# A nanobody against a DUF7674 domain-containing protein

A helical glutamate, hydrogen-bonded to the nanobody's CDR2 loop, stood out at this largely nonpolar site on a DUF7674 domain-containing protein from Pseudomonadota. All structures and binding changes described here were computed, not measured.

Target sequence: MSTNHQDDLLAELVKIFPEFRAVWEEENEDEEFRSSSLHSVYMSFLPFVAVAHPTQKQWQLLADHLSEAVASGADRENAADTCFLEHLHQVRLNKILRPLLSKAALAYVRV

Starting nanobody: QVQLVESGGGLVQPGGSLRLSCAASGFTQSPGLGGWFRQDPGKEREFVAALLSRGSVTAYADSVKGRFTISRDNAKNTLYLQMNNPKPEDTAVYYCARIEAYYRDGSFYVYFYWGQGTQVTVSS

Predicted structure:
């Protein structure tokens, strides 16, 4: 599995939320068998963003990122759905993000 | 069943100190992420401090930086807020929030929990 795709996703999220790089590195520092998947990035990111207190601009940029991930299809879409979008209601982020998402991305958000 | 029990609230004088605790039970694994929020009656709940990772990454509202410290004790599954040099404007109900996320049997699970709140009153 190529780590370049994971690194690209990580860089995209860190551009929106700089503090996430330290979070990611801390949670992944000692694992020789750490997954290189896109899913693992979102699995670390969702709990972080739920407590990070994003600005309105960060919410819009995140929504744009998620909408683009869905539009890209394949692994990007699957990771964004299964490890982020379908869980938004569980972390009380659905209300904030729903009005900012594309129609395609919104279809994954449970009510 | 996951429970969050806040304690340590009460009356404190300006310049004193108070330590809030949030004991967690019923979690699948030791919770690493969480935060403190506060609310005055009739106002929105305000962010105070958070642990952003299972390690040591933290964040604070500007109004409490240098005075409040968030920490945890993994052995007790307890999140703390050390409130030093409190001011009358810090008077509020303080809420603990915890988040649990894990991967099991091919599925990702995430849960967000709030405590019931503990009153902190800083005398003038």
């Amino acid at each position: 599995m190529s780590t370049n795709h994971q690194d690209d996703l990580l860089a995209e999220l860190v551009k929106i939320f700089p503090e996430f790089r330290a979070v990611w590195e801390e949670e992944n520092e000692d694992e020789e068998f750490r997954s290189s998947s896109l899913h693992s990035v979102y699995m670390s990111f969702l709990p972080f963003v739920a407590v990070a207190h994003p600005t309105q601009k960060q919410w819009q940029l995140l929504a744009d990122h998620l909408s683009e991930a869905v539009a890209s299809g394949a692994d990007r879409e699957n990771a964004a759905d299964t490890c982020f979008l379908e869980h938004l209601h569980q972390v009380r982020l659905n209300k904030i993000l729903r009005p900012l998402l594309s129609k395609a991305a919104l279809a994954y958000v449970r009510v | 069943q996951v429970q969050l029990v806040e304690s340590g609230g009460g009356l404190v004088q300006p310049g004193g100190s108070l330590r809030l605790s949030c004991a967690a039970s019923g979690f699948t694994q030791s919770p690493g992420l969480g935060g403190w929020f506060r609310q005055d009656p009739g106002k929105e709940r305000e962010f105070v401090a958070a642990l952003l990772s299972r390690g040591s990454v933290t964040a604070y509202a500007d109004s409490v930086k240098g005075r409040f410290t968030i920490s945890r004790d993994n052995a007790k599954n307890t999140l703390y807020l050390q409130m030093n040099n409190p001011k009358p404007e810090d008077t509020a109900v303080y809420y603990c929030a915890r988040i649990e996320a894990y991967y099991r049997d091919g599925s990702f699970y995430v849960y967000f929990y709030w405590g019931q709140g503990t009153q902190v009153t800083v005398s003038s």

Numbering is sequential along each chain and follows no antibody scheme. At the start, binder Ser53, Gly55 and Ser56 held that glutamate, target Glu26. Binder Leu52 lay against target Phe48, Val51 and Ala52, while binder Leu33, Ile99 and Ala101 gathered around target Pro47. CDR3 also covered target Met43, Leu46, Cys83, His87, Gln90 and Val91. Each candidate was made by replacing residues in the current lead, the best nanobody up to that point.

## The loops around target Pro47

Tyr109Ser had no clear effect on predicted binding. Neither tyrosine nor serine kept up a contact with the target from this CDR3 position, which probably explains why the ring could go at little cost. The replacement was not kept.

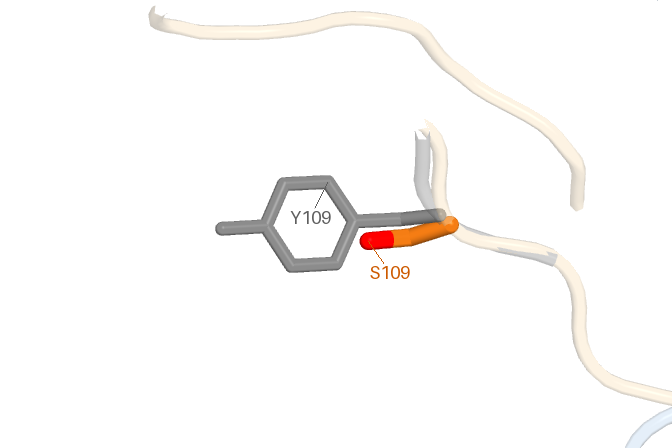
Tyr109Ser, with the old side chain gray and the new one orange; target residues, blue in other close-ups, were too distant to draw. In every panel, a dashed line is a polar contact in that particular model; some don't hold up in repeat predictions, and the text doesn't count them.

With Leu33Ile and Arg54Asn, modelled binding seemed weaker than for the current lead. In CDR1, Ile33 reached beyond target Pro47 to Phe48 and Val51. In CDR2, Arg54 had only grazed target Glu26 and Glu27, whereas Asn54 lay against Glu26 and hydrogen-bonded to it. Binder Ala101 lost target Pro47, but the contacts, mostly gains, did not readily explain the decline. The pair was dropped.

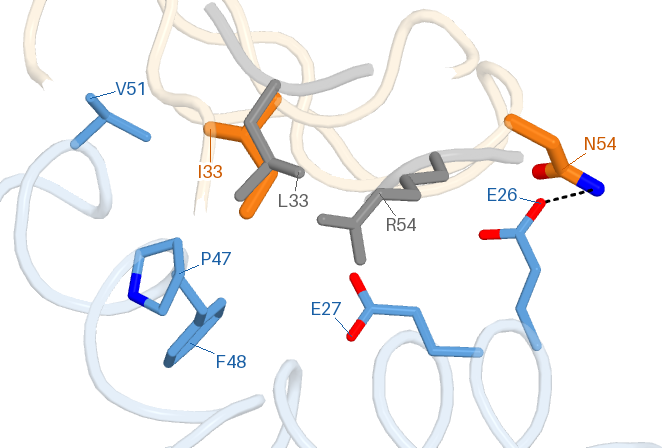
Leu33Ile and Arg54Asn with target Glu26, Glu27, Pro47, Phe48 and Val51.

The Ile99Val candidate was predicted to bind more strongly than the current lead, and took its place. In CDR3, isoleucine had touched target Pro47 and Val91, while valine, shorter by one carbon, touched only Pro47. The smaller side chain may have let the neighboring loops settle more comfortably, though the contacts alone did not show why it helped.

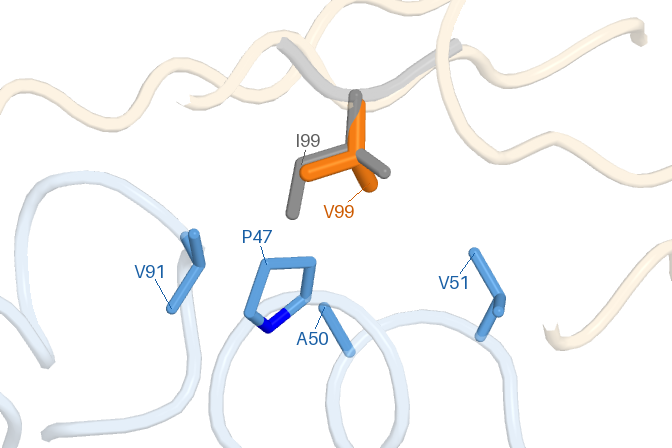
Ile99Val with target Pro47, Ala50, Val51 and Val91.

## The CDR3 patch and the acidic helix

Under Ser56Thr and Val110Ile, computed affinity hardly moved, and the current lead stayed. Thr56 retained a hydroxyl and the hydrogen bonds to target Glu26. Ile110 kept target His87 and Val91, gave up Gln90 and reached Leu46 and Pro47, while binder Leu33 lost target Phe48. Both replacements preserved the local chemistry, and the gains and losses may have balanced.

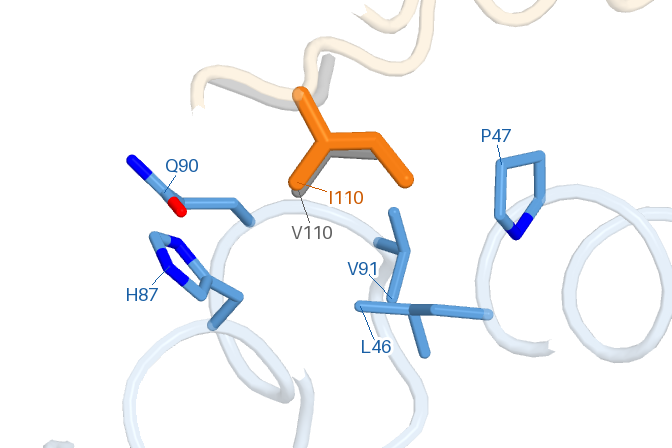
Val110Ile with target Leu46, Pro47, His87, Gln90 and Val91.

Phe108Thr with Val110Lys was expected to make a far worse binder. Phe108 had covered target Met43, Leu46, Cys83 and His87, and Val110 had rested on target His87, Gln90 and Val91. The candidate could not be placed reliably on the target and was discarded. Removing a ring and adding a charge plausibly spoiled this mostly nonpolar patch, but the effects could not be separated.

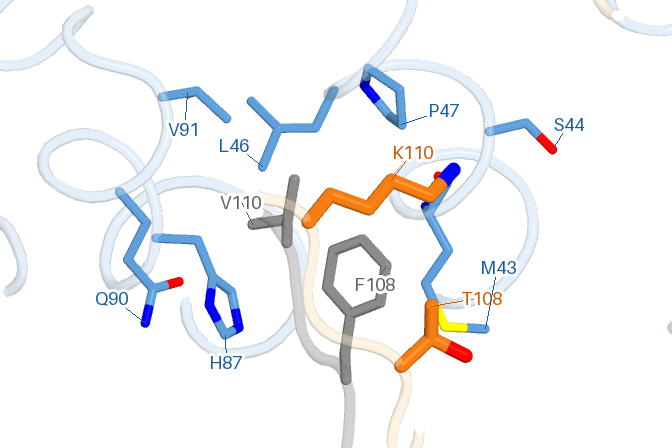
Phe108Thr and Val110Lys laid onto the earlier design's pose, near target Met43, Leu46, His87 and Val91.

Gly34Pro with Ser56Gln was unfavorable for predicted binding, and neither was kept. Gly34 in CDR1 had brushed target Val51, and Ser56 had hydrogen-bonded to target Glu26, but neither new residue made a lasting contact. Binder Arg54, salt-bridged to target Glu27 in the current lead, switched to Glu26, and binder Val57 left target Ala22 and Val23. This suggested a shift in CDR2, which either replacement could have caused.

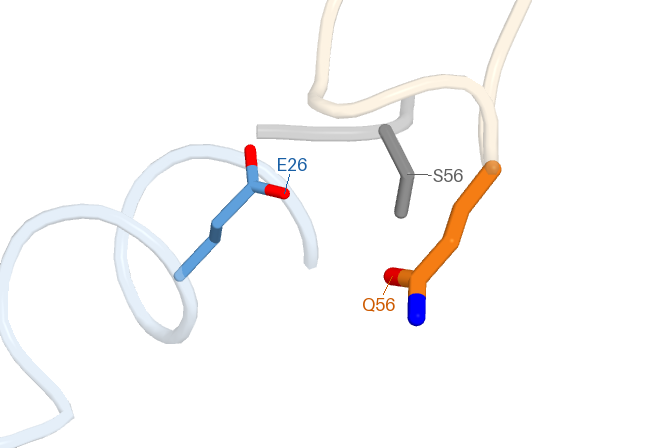
Ser56Gln with target Glu26.

Modelled binding for Arg54Gly with Val110Ile seemed far weaker than for the current lead. Gly54 exchanged the salt bridge to target Glu27 for a backbone hydrogen bond to Glu26, while binder Gly55 and Ser56 lost their backbone bonds to that residue. Ile110 added target Leu46 and Pro47, and binder Ala101 lost Pro47. The wider reach of Ile110 did not save the pair, which was dropped.

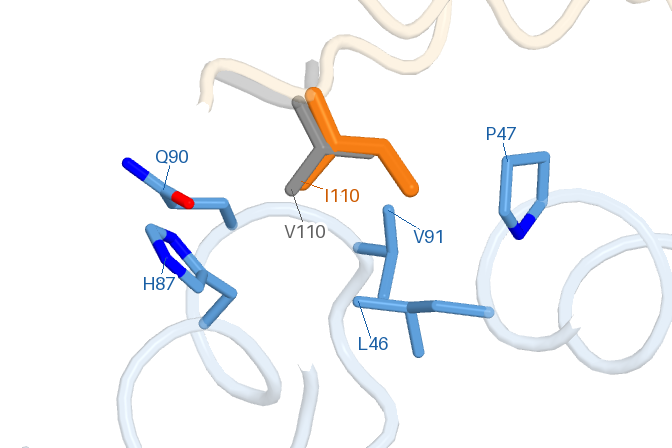
Val110Ile among target Leu46, Pro47, His87, Gln90 and Val91.

The candidate carrying Arg54Gly alone was predicted to bind far more weakly than the current lead, so this replacement was enough for a large loss. Again Gly54 bonded to target Glu26, while the Glu27 salt bridge and the backbone bonds from binder Gly55 and Ser56 disappeared. Binder Val57 traded target Ala22 for Glu19. In this background, a flexible glycine may have let the loop rearrange. It was not kept.

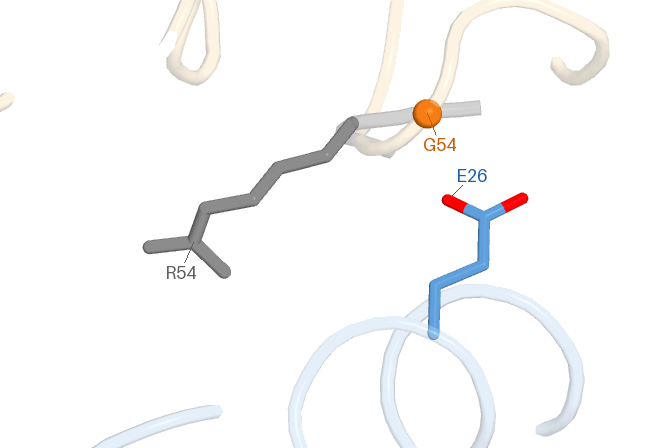
Arg54Gly near target Glu26, with the old binder laid onto the new pose.

## CDR1 and the flanks of CDR3

Under Leu33Pro and Ala101Ser, computed affinity rose, and this candidate became the current lead. Pro33 kept target Pro47 and Val51 but released Phe48, and Ser101 only skimmed Pro47, where alanine had packed. Binder Arg54 lost its salt bridge to target Glu27, and binder Val110 lost target Gln90. These losses did not explain the gain. Proline may have stiffened CDR1 usefully, but neither replacement was tested alone.

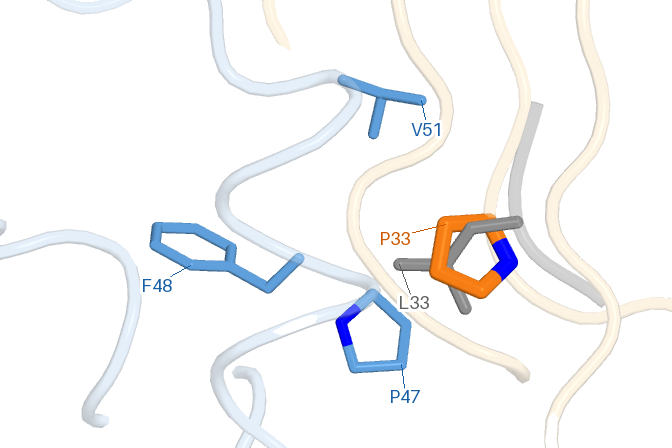
Leu33Pro with target Pro47, Phe48 and Val51.

Tyr111Glu was probably a neutral change for predicted binding, and was not adopted. Both side chains made only glancing contact with target Gln90, although binder Pro33 lost target Val51. The position seemed peripheral enough to accept a charge in place of a ring.

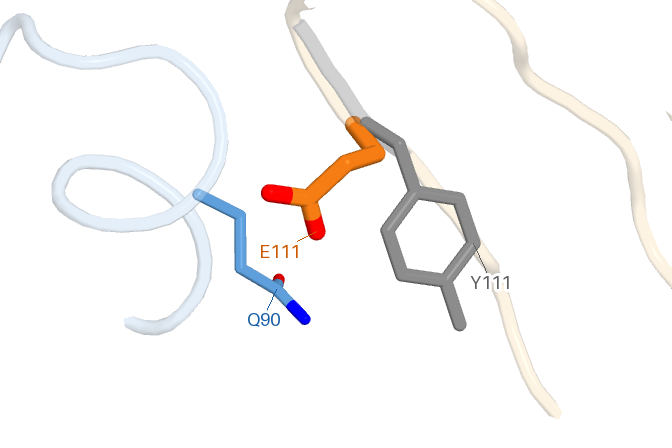
Tyr111Glu with target Gln90.

## CDR2 and its nonpolar neighbors

Gly55Ala with Val57Asp was strongly unfavorable for predicted binding. The Gly55 backbone had bonded to target Glu26, and Val57 had sat on target Ala22 and Val23. No dependable bound arrangement emerged, and the candidate was set aside. Alanine may have strained the turn, or aspartate may have been unwelcome on a nonpolar spot flanked by glutamates.

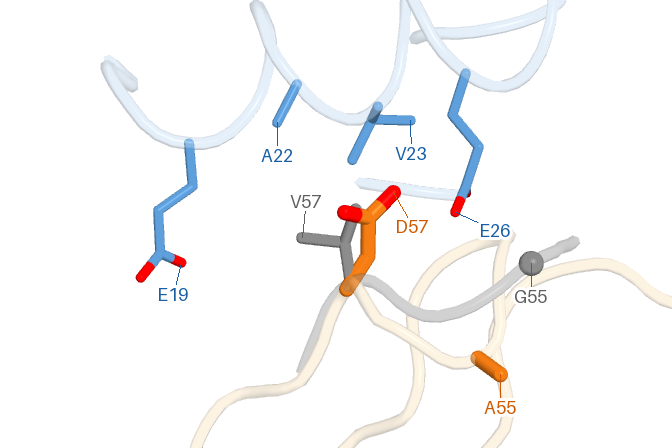
Gly55Ala and Val57Asp laid onto the earlier design's pose, near target Glu19, Ala22, Val23 and Glu26.

For Gly34Ile with Val57Ile, modelled binding seemed far below that of the current lead, which was retained. Ile34, like glycine, scarcely reached target Val51, and Ile57 left target Ala22 and Val23 for Glu19. Binder Pro33 traded target Val51 for Phe48, binder Leu52 lost target Glu19, and binder Ser53 lost target Val23. Although binder Phe37 and Arg54 gained contacts, added bulk at either position may have unseated the loops.

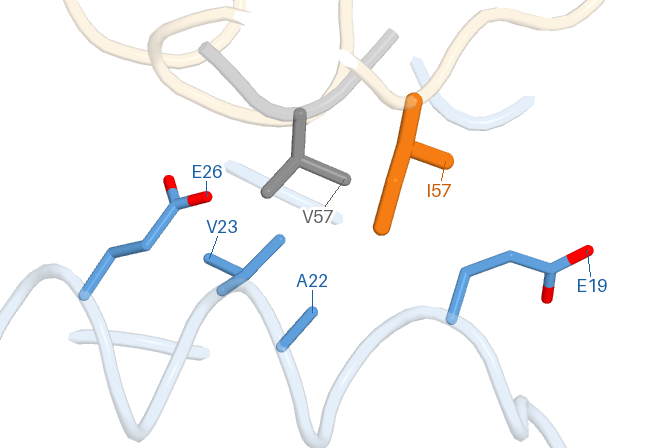
Val57Ile with target Glu19, Ala22, Val23 and Glu26.

The Val57Leu and Ser101Asp candidate was predicted to bind on par with the current lead, and was not carried forward. Leu57 stayed on target Ala22 and Val23 and added Glu26, while Asp101 settled against target Pro47. Binder Tyr111 gained target Gln90, but binder Leu52 lost target Val51 and binder Ser56 lost a hydrogen bond to Glu26. Position 57 apparently could take a larger nonpolar residue that preserved valine's contacts.

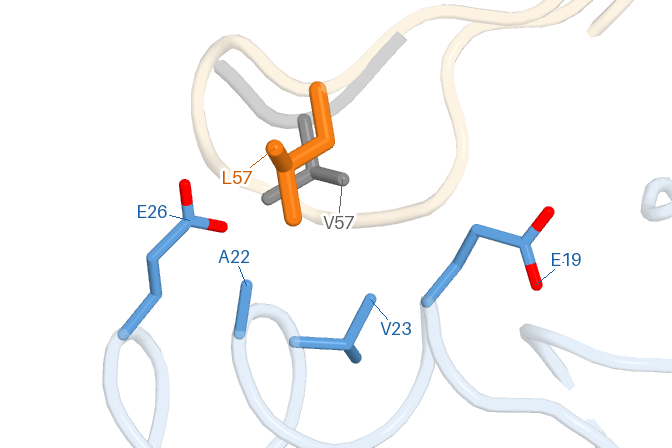
Val57Leu with target Glu19, Ala22, Val23 and Glu26.

Under Arg54Gly and Tyr111Glu, computed affinity held about level, leaving the current lead in place. Arg54 had lain against target Glu27 with a backbone hydrogen bond, whereas Gly54 hardly reached it. Position 111 still just brushed target Gln90. Unlike in the earlier glycine candidates, there was no salt bridge to lose and the bonds to target Glu26 survived, so the cost of glycine seemed to depend on the surrounding sequence.

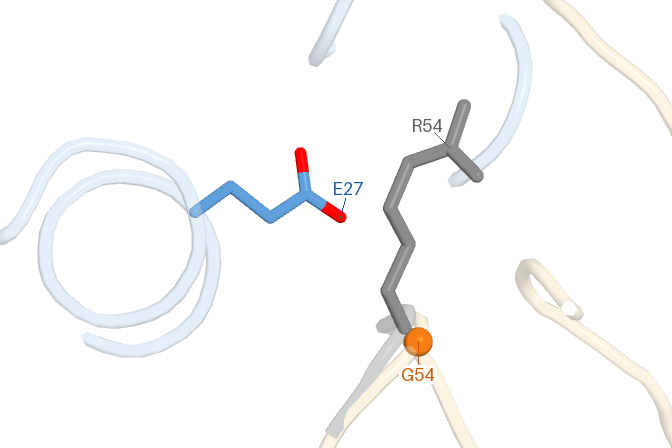
Arg54Gly with target Glu27.

Pro33Asp with Leu52Ile was expected to give a much poorer binder, and was dropped. Asp33 abandoned target Pro47 and Val51 and sat near Glu27, where like charges probably repelled. Ile52 kept target Phe48 and Val51 but exchanged Glu19 and Ala52 for Val23. Despite some new contacts, binder Arg54, Gly55 and Ser56 lost their backbone bonds to the target's glutamates.

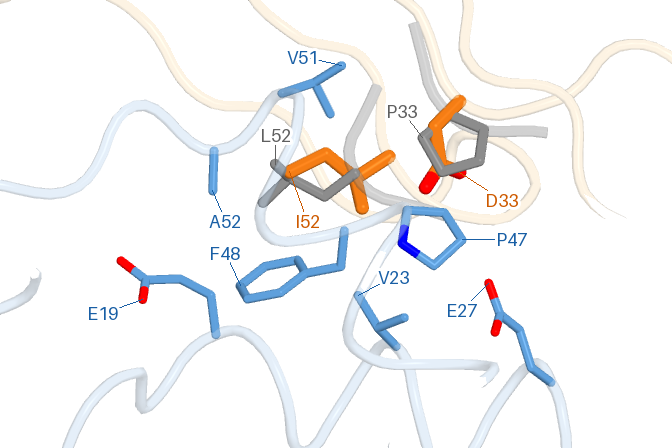
Pro33Asp and Leu52Ile with target Val23, Glu27, Pro47, Phe48 and Val51.

Leu52Ile with Ser101Tyr was highly unfavorable for predicted binding, and the current lead stood. Ile52 again lost target Ala52 and gained Val23. Tyr101 pressed on target Pro47, which serine had only skimmed, and hydrogen-bonded to Glu27. Both candidates with Ile52 fared badly, suggesting that branching next to the backbone fitted poorly here, although neither isolated that replacement.

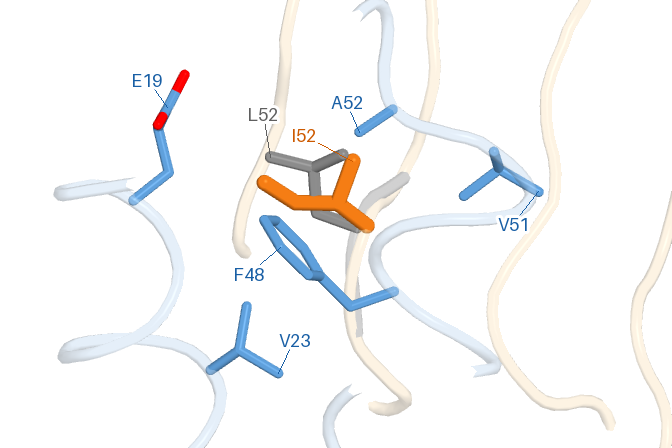
Leu52Ile with target Glu19, Val23, Phe48, Val51 and Ala52.

With Ser56Asn and Thr58Tyr, modelled binding seemed far weaker than for the current lead. Asn56 lost serine's hydrogen bonds to target Glu26. Thr58 had made no stable contact, but Tyr58 covered target Glu19, Phe48 and Ala52, while binder Leu52 lost target Glu19, Val51 and Ala52 and moved onto Val23. The ring may have displaced leucine, the lost bonds may have mattered, or both. Neither replacement was kept.

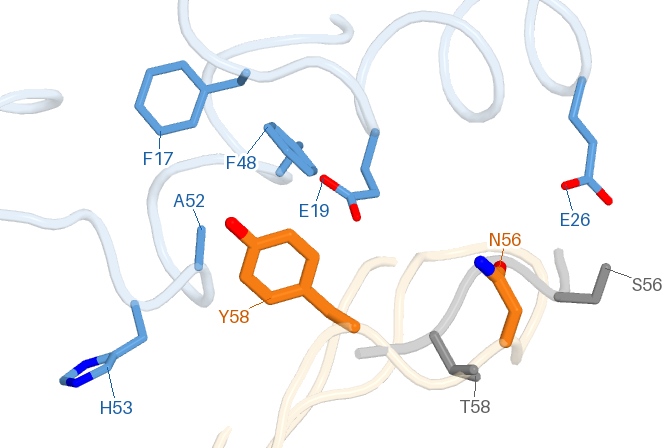
Ser56Asn and Thr58Tyr with target Glu19, Glu26, Phe48 and Ala52.

## CDR3 beside target Gln90

The Tyr111Glu and Phe112Ile candidate was predicted to bind more strongly than the current lead, and replaced it. Glu111 rested against target Gln90, which tyrosine had only grazed. Ile112 kept phenylalanine's backbone-to-backbone hydrogen bond with target Gln90 and its packing on Val91 and Arg92, but released target Ala50. Binder Pro33 lost target Val51. Since Tyr111Glu alone had been neutral, the gain pointed to Phe112Ile, alone or in concert with Glu111, perhaps because the smaller side chain let this stretch sit closer.

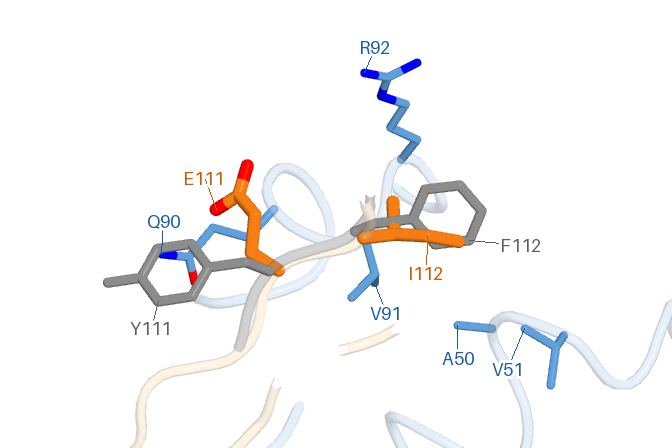
Tyr111Glu and Phe112Ile with target Ala50, Val51, Gln90, Val91 and Arg92.

## The whole interface

The best design overall carried Leu33Pro, Ile99Val, Ala101Ser, Tyr111Glu and Phe112Ile. It was predicted to bind far better than the starting nanobody, with a confidently modelled interface.

Final nanobody: QVQLVESGGGLVQPGGSLRLSCAASGFTQSPGPGGWFRQDPGKEREFVAALLSRGSVTAYADSVKGRFTISRDNAKNTLYLQMNNPKPEDTAVYYCARVESYYRDGSFYVEIYWGQGTQVTVSS

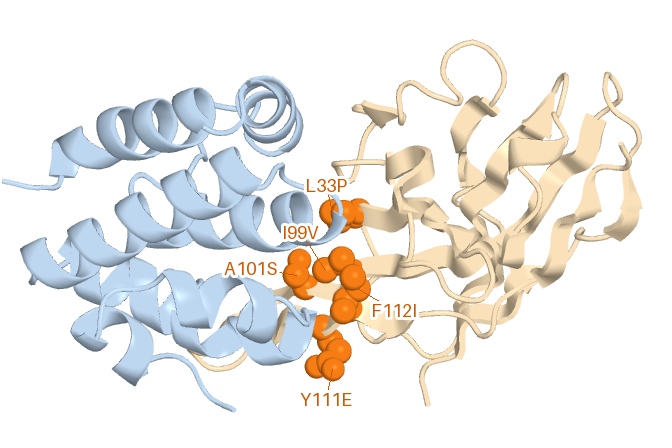
The final complex, with the target pale blue, the binder pale orange and side chains that differ from the start as orange spheres.

The predictions favored a CDR2 turn of small residues, Ser53, Gly55 and Ser56, hydrogen-bonded to target Glu26. Threonine preserved those bonds at binder position 56, whereas asparagine and glutamine did not. Beside the turn, they favored binder Leu52 on target Phe48, Val51 and Ala52, and valine or leucine at binder position 57 on target Ala22 and Val23. Binder Arg54 was the safer choice beside target Glu27.

Elsewhere they favored compact nonpolar side chains: binder Pro33 and Val99 on target Pro47, and binder Val110 and Ile112 on target Val91, with the ring of binder Phe108 retained over target Met43, Cys83 and His87. Binder positions 109 and 111 tolerated change.

The choices to avoid, inferred from paired replacements, were charges at binder positions 33, 57 and 110, isoleucine at 52, and added bulk at 34 or 58. Extra contacts were no guarantee of stronger predicted binding, particularly when they came with a loosened hold on target Glu26.